# Mutating a minibinder against an Actinomycetes TetR family regulator

The target was a bacterial regulatory protein of the TetR family, from Actinomycetes.

Target sequence: MNEHAEGSSTRRKLLDAARSEFAENGIAGGRVNRIAERAGVNKERIYGYFGSKEKLFDAVIMEALTELGQAHPLTQETDLDEYIGAVFDFHRARPDLLRLLMWESLHYRKEDLPSDEARSQVYLDKVQSLAQLIGREADARTAISLFSLIGIAAWPSTVPQLLTMVTGGTEPAVDEATLRASIIELGKRAIGA

Starting binder: FEESEKRFLNISAEGIADSLKNGYPEETKEDVKEFDPTFKAFLKDYAEENGDEEALEILEELQ

Predicted structure:
Amino acid sequence: MNEHAEGSSTRRKLLDAARSEFAENGIAGGRVNRIAERAGVNKERIYGYFGSKEKLFDAVIMEALTELGQAHPLTQETDLDEYIGAVFDFHRARPDLLRLLMWESLHYRKEDLPSDEARSQVYLDKVQSLAQLIGREADARTAISLFSLIGIAAWPSTVPQLLTMVTGGTEPAVDEATLRASIIELGKRAIGA
Amino acid sequence: FEESEKRFLNISAEGIADSLKNGYPEETKEDVKEFDPTFKAFLKDYAEENGDEEALEILEELQ
Repeated sequence: MNEHAEGSSTRRKLLDAARSEFAENGIAGGRVNRIAERAGVNKERIYGYFGSKEKLFDAVIMEALTELGQAHPLTQETDLDEYIGAVFDFHRARPDLLRLLMWESLHYRKEDLPSDEARSQVYLDKVQSLAQLIGREADARTAISLFSLIGIAAWPSTVPQLLTMVTGGTEPAVDEATLRASIIELGKRAIGA
Repeated sequence: FEESEKRFLNISAEGIADSLKNGYPEETKEDVKEFDPTFKAFLKDYAEENGDEEALEILEELQ
């Protein structure tokens, strides 16, 4: 008799199915009927829970960002080495958030990017936390530093084929531990100025 | 399926009517063709009741 738990379970099933579908196929290539079938739910329910395919896609991204932020929060007391390493590890294990962000970038023109106050607030909070952590103002420079830090941590998982090509001739071969340590150091340098 | 289900169906109809006009309308039309006939009738009634002439026209053209 917990109606909230049942509706939450159906919504969760739809989000999980949609995340896989959109990460693989993008918004245009992803299909409402495949998502519904994978979730075991009638496809009209997608419109009821989310409103549209594009809104479902936006919800999937927000859920994936929330998952990362809850698993590895950035606070003014965060160990920066640990944070950069955790973000790197997260994306290496689960690159679907990065795929979703790339599909979002390809789909929406800059002026058409949907407004999302909750998502914007998450980034604003992270900028404030980073500013406090490094003893600086929460201004445009700090925001760009956060953006760059996340980019450095995510880049090996965003374009793994490029990583393979760039490192493929080295002796000895680059292993994951060496890559991870290098990413942490580079990420810290990016915000040191 | 009582009052809460009717409200959910209305919300679903609103989302479908919007999706027939915006975003991916051709995919939405294909989805609607596969809906149960009772729900298709509900969609037409919803569009008519809300004065959504564009959605109603599209729905009447679908089988």

All structures and binding outcomes here came from computation, not experiment.

## Step 1: Phe8Glu, Ser12Thr, Asp31Glu

These binder mutations were computed to be highly unfavorable against the template (the best design so far, here the starting binder), and left no reliable pose. In the first helix, Phe8 had rested on target Arg45, Gly48 and Tyr49, and Ser12 had hydrogen-bonded to target Glu44's backbone. In the second, Asp31 had bonded to target Lys43 and Tyr47. Replacing a packed ring with a charge was one plausible cause.

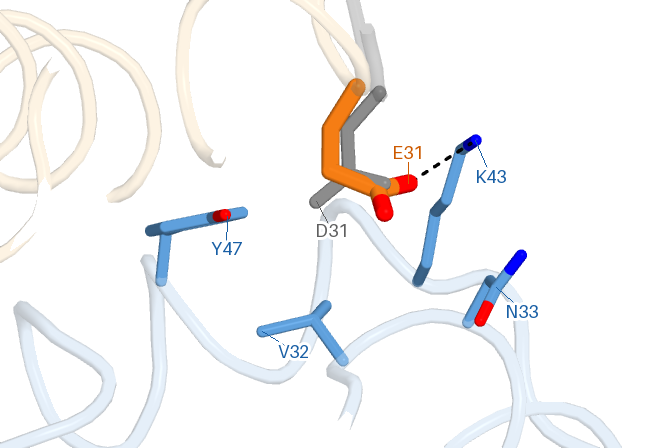
Asp31Glu near target Val32, Asn33, Lys43 and Tyr47, with the old side chain gray, the new orange and the target blue. In every panel, a dashed line is a polar contact in that particular model; a bond that most other predictions lack is treated as absent in the text.

## Step 2: Glu27Thr

Glu27Thr was predicted to diminish binding sharply, and the binder could not be placed with confidence. From the second helix, Glu27 had formed a salt bridge with target Lys53, leaned on Arg31 and hydrogen-bonded to Val32's backbone. Threonine probably lacked the reach and charge for this basic patch.

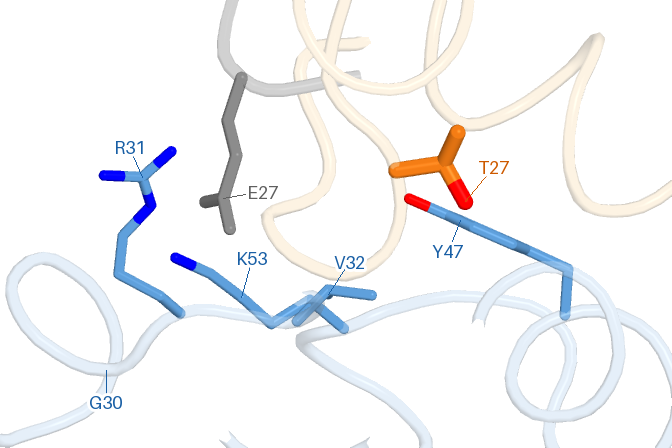
Glu27Thr, overlaid on the template pose, near target Arg31, Val32 and Lys53.

## Step 3: Glu5Ile, Ile16Met, Glu27Asp

This trio was computed to be very unfavorable, with no dependable pose. It removed the acid that had paired with target Arg45, altered the first-helix packing on target Tyr47 and shortened Glu27. Any of these could have been responsible.

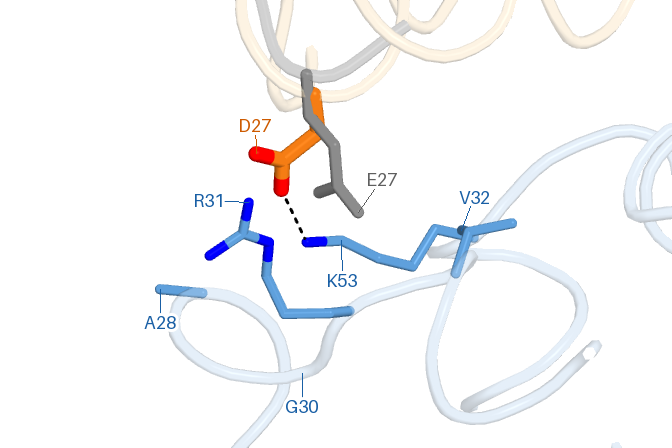
Glu27Asp near target Arg31, Val32 and Lys53.

## Step 4: Phe8Tyr, Glu27Asp, Asp31Glu

The combination was predicted to diminish binding greatly and left the pose uncertain. Despite keeping the ring and the charges, it added a hydroxyl near target Gly48 and resized the acids facing target Lys53 and Lys43, suggesting that exact geometry mattered somewhere.

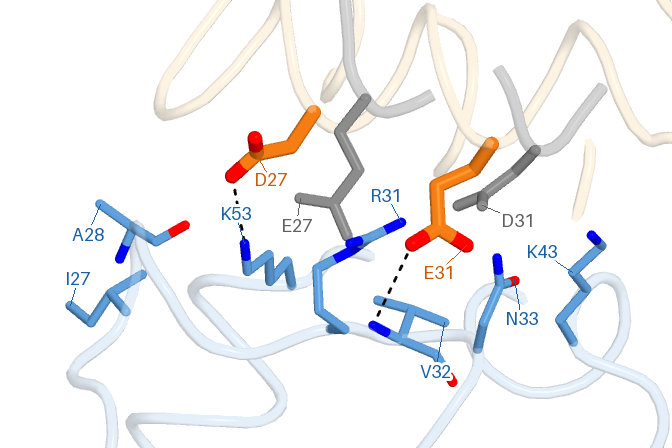
Asp31Glu and Glu27Asp near target Arg31, Val32, Lys43 and Lys53.

## Step 5: Phe8Leu

Phe8Leu alone was computed to be unfavorable. Leucine still touched target Gly48 but lost Arg45 and Tyr49. Binder Ser12 gained a hydrogen bond to Gly48's backbone, while binder Ser19 slipped off target Tyr47. A broad ring apparently covered the surface around the glycine better than a smaller, branched side chain.

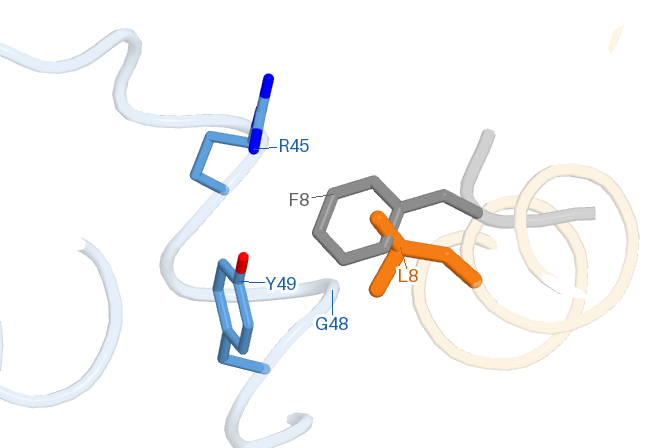
Phe8Leu near target Arg45, Gly48 and Tyr49.

## Step 6: Phe35Arg

Phe35Arg was predicted to boost binding and entered the template. In the loop after the second helix, phenylalanine had lain against target Lys43 and Glu44. Arginine gave up Lys43 but added a salt bridge to Glu44, a plausible source of the gain. Other contacts shifted too: binder Ile11 reached target Phe50 and binder Ser12 engaged target Tyr47, while binder Phe39 left Glu44.

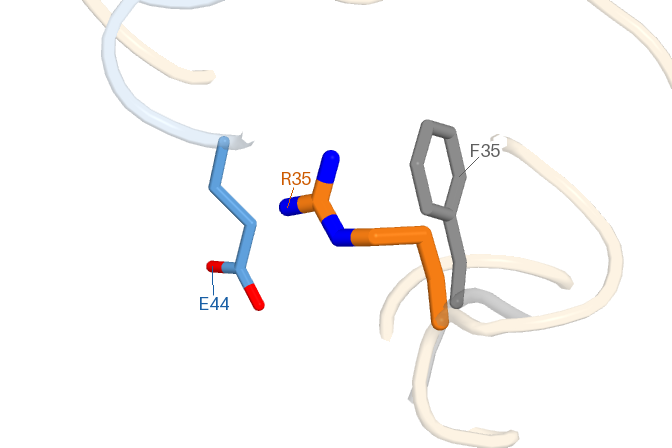
Phe35Arg near target Glu44, with the old binder overlaid on the new pose.

## Step 7: Ile16Val, Asp31Glu, Glu34Gly

Together these were computed to be strongly unfavorable, and no trustworthy pose emerged. Valine offered target Tyr47 less surface, and both second-helix acids paired with target Lys43 were disturbed. Glycine might also have loosened that helix.

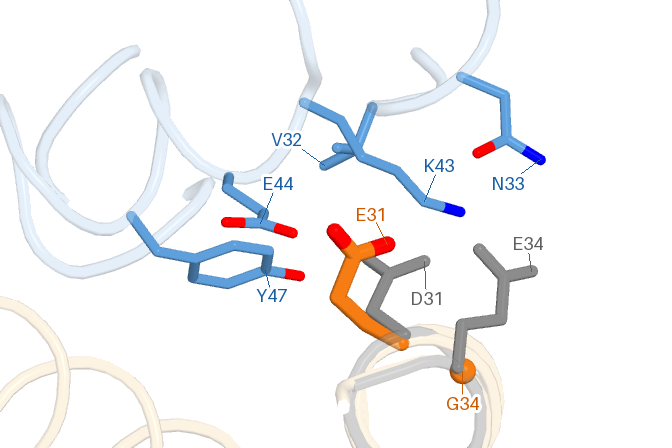
Asp31Glu and Glu34Gly, overlaid on the template pose, near target Lys43 and Tyr47.

## Step 8: Arg35Lys

Arg35Lys was predicted to diminish binding severely, leaving the placement unresolved. Lysine kept the charge that had paired with target Glu44, so charge alone was insufficient. Arginine's flat guanidinium, like the earlier phenyl ring, may have packed better, though the contacts did not explain so large a drop.

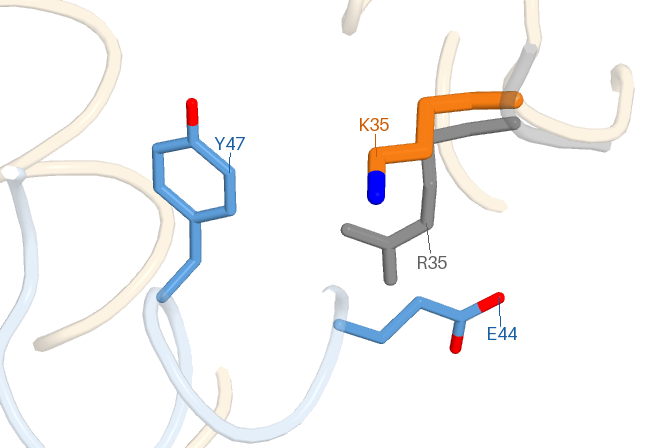
Arg35Lys, overlaid on the template pose, near target Glu44 and Tyr47.

## Step 9: Ile16Leu, Glu27Gln, Glu34Arg

This set was computed to be very unfavorable and gave no convincing pose. Besides reshaping the contact with target Tyr47, it neutralized Glu27, by then bridging target Arg31 and Lys53, and put a positive charge beside target Lys43. Either charge change could have hurt.

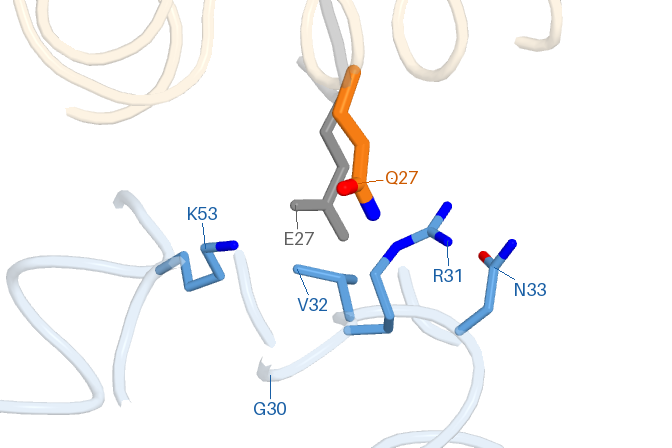
Glu27Gln, overlaid on the template pose, near target Arg31, Val32 and Lys53.

## Step 10: Tyr24Phe

Removing this hydroxyl was computed to be favorable, and Phe24 joined the template. In the loop after the first helix, tyrosine had nestled against target Ile27, Ala28, Lys53 and Glu54 and hydrogen-bonded to His107. Phenylalanine kept that packing and rested on His107 instead. The hydroxyl's bond may not have repaid the cost of shedding water.

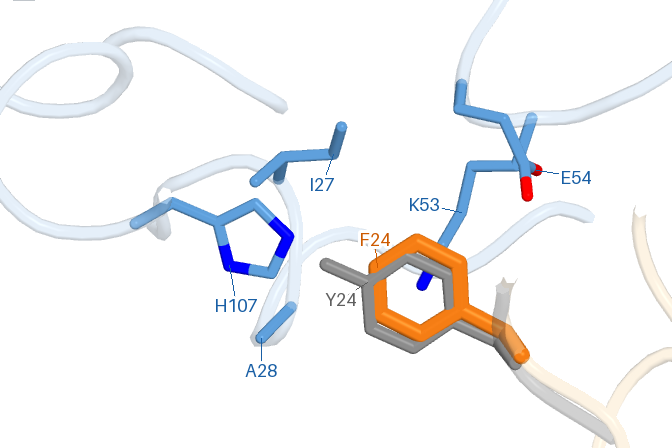
Tyr24Phe near target Ile27, Ala28, Lys53, Glu54 and His107.

## Step 11: Ser12Thr, Asp31Asn, Phe39Met

These mutations were predicted to diminish binding heavily, with no reliable pose. Ser12 had bonded to the backbone of target Tyr47 and Gly48, and Asp31 had paired with target Lys43, while third-helix Phe39 had no stable contact. Crowding at 12 or lost charge at 31 might have contributed, but neither was isolated.

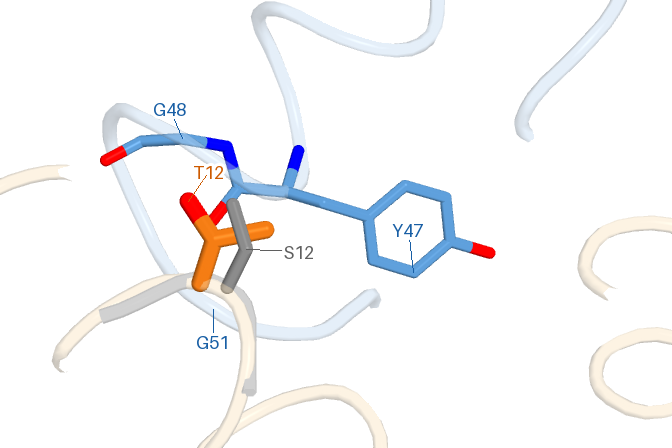
Ser12Thr, overlaid on the template pose, near target Tyr47, Gly48 and Gly51.

## Step 12: Phe8Leu, Glu27Gly, Asp31Asn

The variant was computed to be highly unfavorable and could not be positioned confidently. It repeated the costly leucine at 8 and removed the charges facing target Lys53 and Lys43. Stripping away Glu27's side chain was a likely contributor, given step 2.

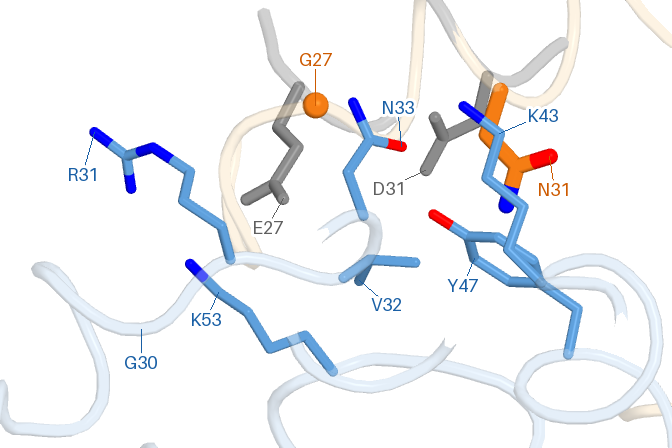
Glu27Gly and Asp31Asn, overlaid on the template pose, near target Val32, Lys43, Tyr47 and Lys53.

## Step 13: Ile11Lys, Asp31Asn, Arg35Met

This combination was predicted to boost binding and became the template. First-helix Lys11 kept target Gly48 but lost Phe50. Asn31 gave up the salt bridge to target Lys43 while retaining the hydrogen bond to Tyr47. Met35 traded the bridge to target Glu44 for packing across Lys43 and Glu44, and binder Ser19 and Phe39 regained their packing. No mutation could be credited individually, but those salt bridges were evidently dispensable here.

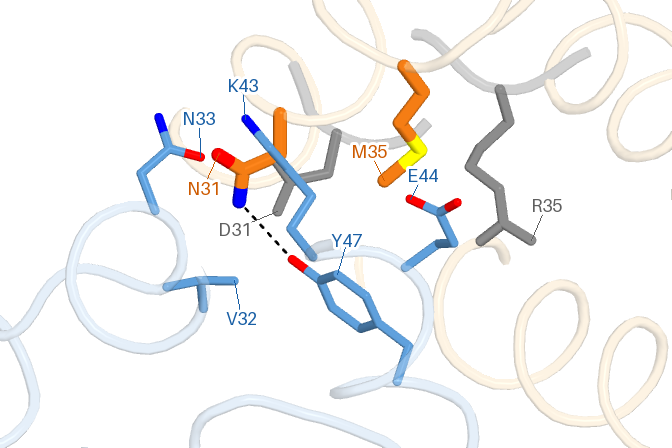
Asp31Asn and Arg35Met near target Lys43, Glu44 and Tyr47.

## Step 14: Ser12Thr

On its own, Ser12Thr was computed to be roughly neutral and was not kept. Serine's hydrogen bonds to the backbone of target Glu44 and Gly48 gave way to packing on the same residues, seemingly an even trade on this template.

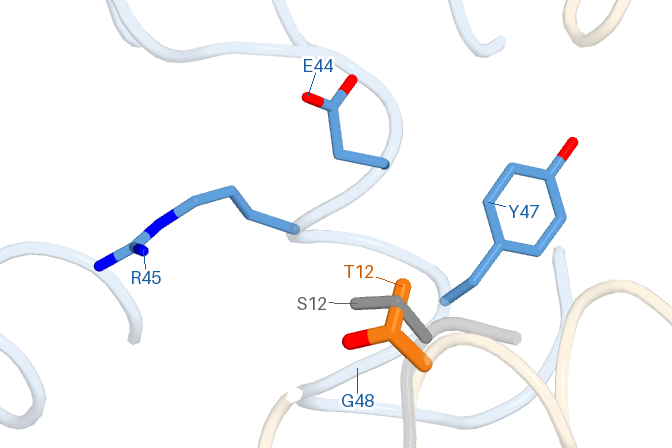
Ser12Thr near target Glu44 and Gly48.

## Step 15: Glu27Pro

Glu27Pro was predicted to diminish binding drastically, leaving no dependable pose. Proline could not replace the salt bridges to target Arg31 and Lys53 or the hydrogen bond to Val32, and it may have distorted the second helix.

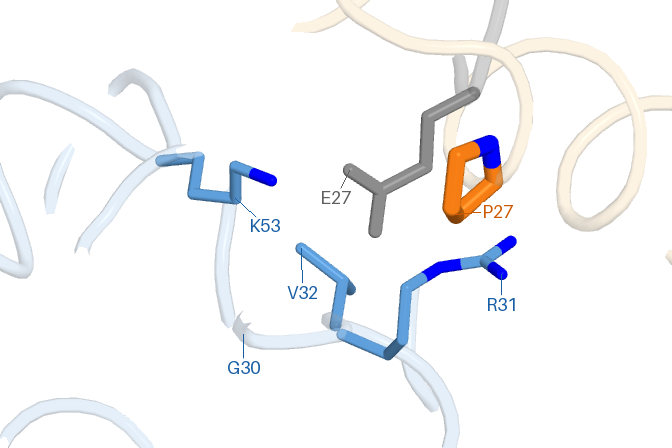
Glu27Pro, overlaid on the template pose, near target Arg31, Val32 and Lys53.

## Step 16: Phe8Thr, Ile16Arg, Phe24Trp

These were computed to be strongly unfavorable, and the pose became uncertain. Threonine removed the ring over target Gly48, arginine put a charge where isoleucine had met target Glu44 and Tyr47, and tryptophan may have overfilled the site by target Ile27 and Ala28. Their effects could not be separated.

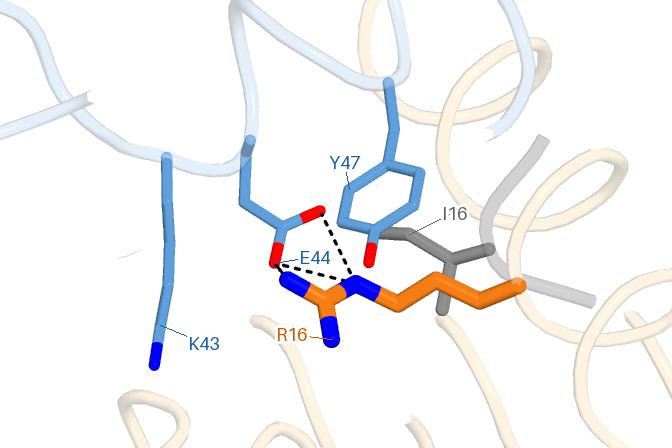
Ile16Arg near target Lys43, Glu44 and Tyr47.

## Step 17: Ser4Glu, Glu34Asp, Phe39Ile

This set was computed to be favorable and was carried forward. Near the binder's N-terminus, Ser4 had only grazed target His4, whereas Glu4 lay against target Glu3 despite their like charges. Asp34 kept the salt bridge to target Lys43 but lost a hydrogen bond to Asn33, and Ile39 preserved packing on target Glu44. The contacts offered no clear reason for the gain.

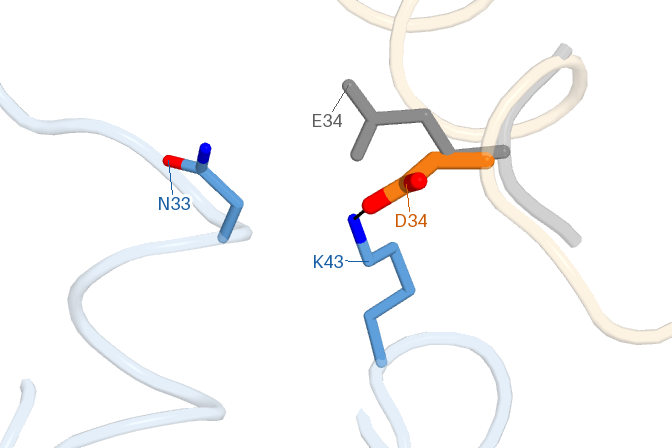
Glu34Asp near target Asn33 and Lys43.

## Step 18: Ser12Asp, Asn31Asp, Ile39Phe

These mutations were predicted to diminish binding greatly. Asp12 gained a salt bridge to target Arg45 but lost serine's bonds to the target backbone. Meanwhile, binder Glu5 lost its own bridge to Arg45, and binder Phe8 left target Gly48 and Tyr49. Asp31 and Phe39 kept their predecessors' contacts, so Asp12 disturbing the first helix was the likeliest, though unproven, cause.

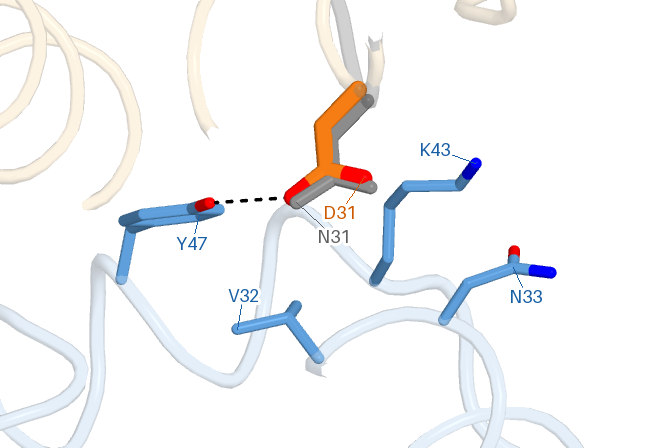
Asn31Asp near target Val32, Lys43 and Tyr47.

## What the predictions favored

The step 17 design was best overall, with a confident modelled interface and far better predicted binding than the start. It carried Ser4Glu, Ile11Lys, Tyr24Phe, Asp31Asn, Glu34Asp, Phe35Met (by way of arginine) and Phe39Ile.

Final binder: FEEEEKRFLNKSAEGIADSLKNGFPEETKENVKDMDPTIKAFLKDYAEENGDEEALEILEELQ

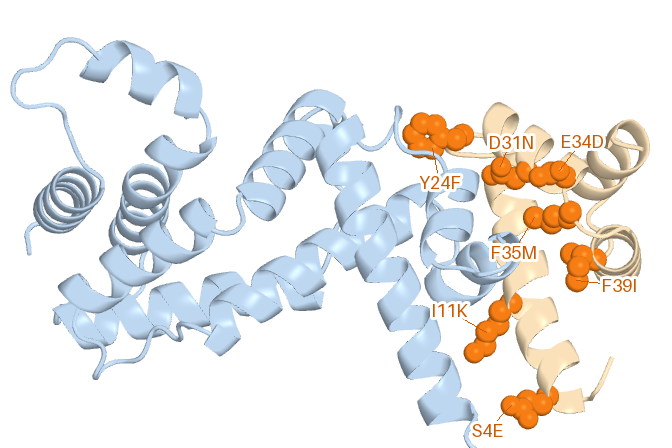
The final complex, target pale blue and binder pale orange, with side chains that differ from the start as orange spheres.

Single mutations gave the clearest guidance. The predictions favored glutamate at binder position 27, reaching target Arg31, Val32 and Lys53, and phenylalanine at both 8, over target Gly48 and Tyr49, and 24, against target Ile27 and Ala28. Position 12, close to the target backbone, accepted serine or threonine. Position 35 seemed to need packing on target Glu44, through arginine or, in combination, methionine.

More tentatively, the predictions favored keeping binder Glu5 by target Arg45, Ile16 on target Tyr47, a short hydrogen-bonding residue at 31 for that same tyrosine, and an acid at 34 for target Lys43. They argued against replacing Glu27, shrinking Phe8, using lysine at 35 and, less certainly, putting glutamate at 31 or aspartate at 12.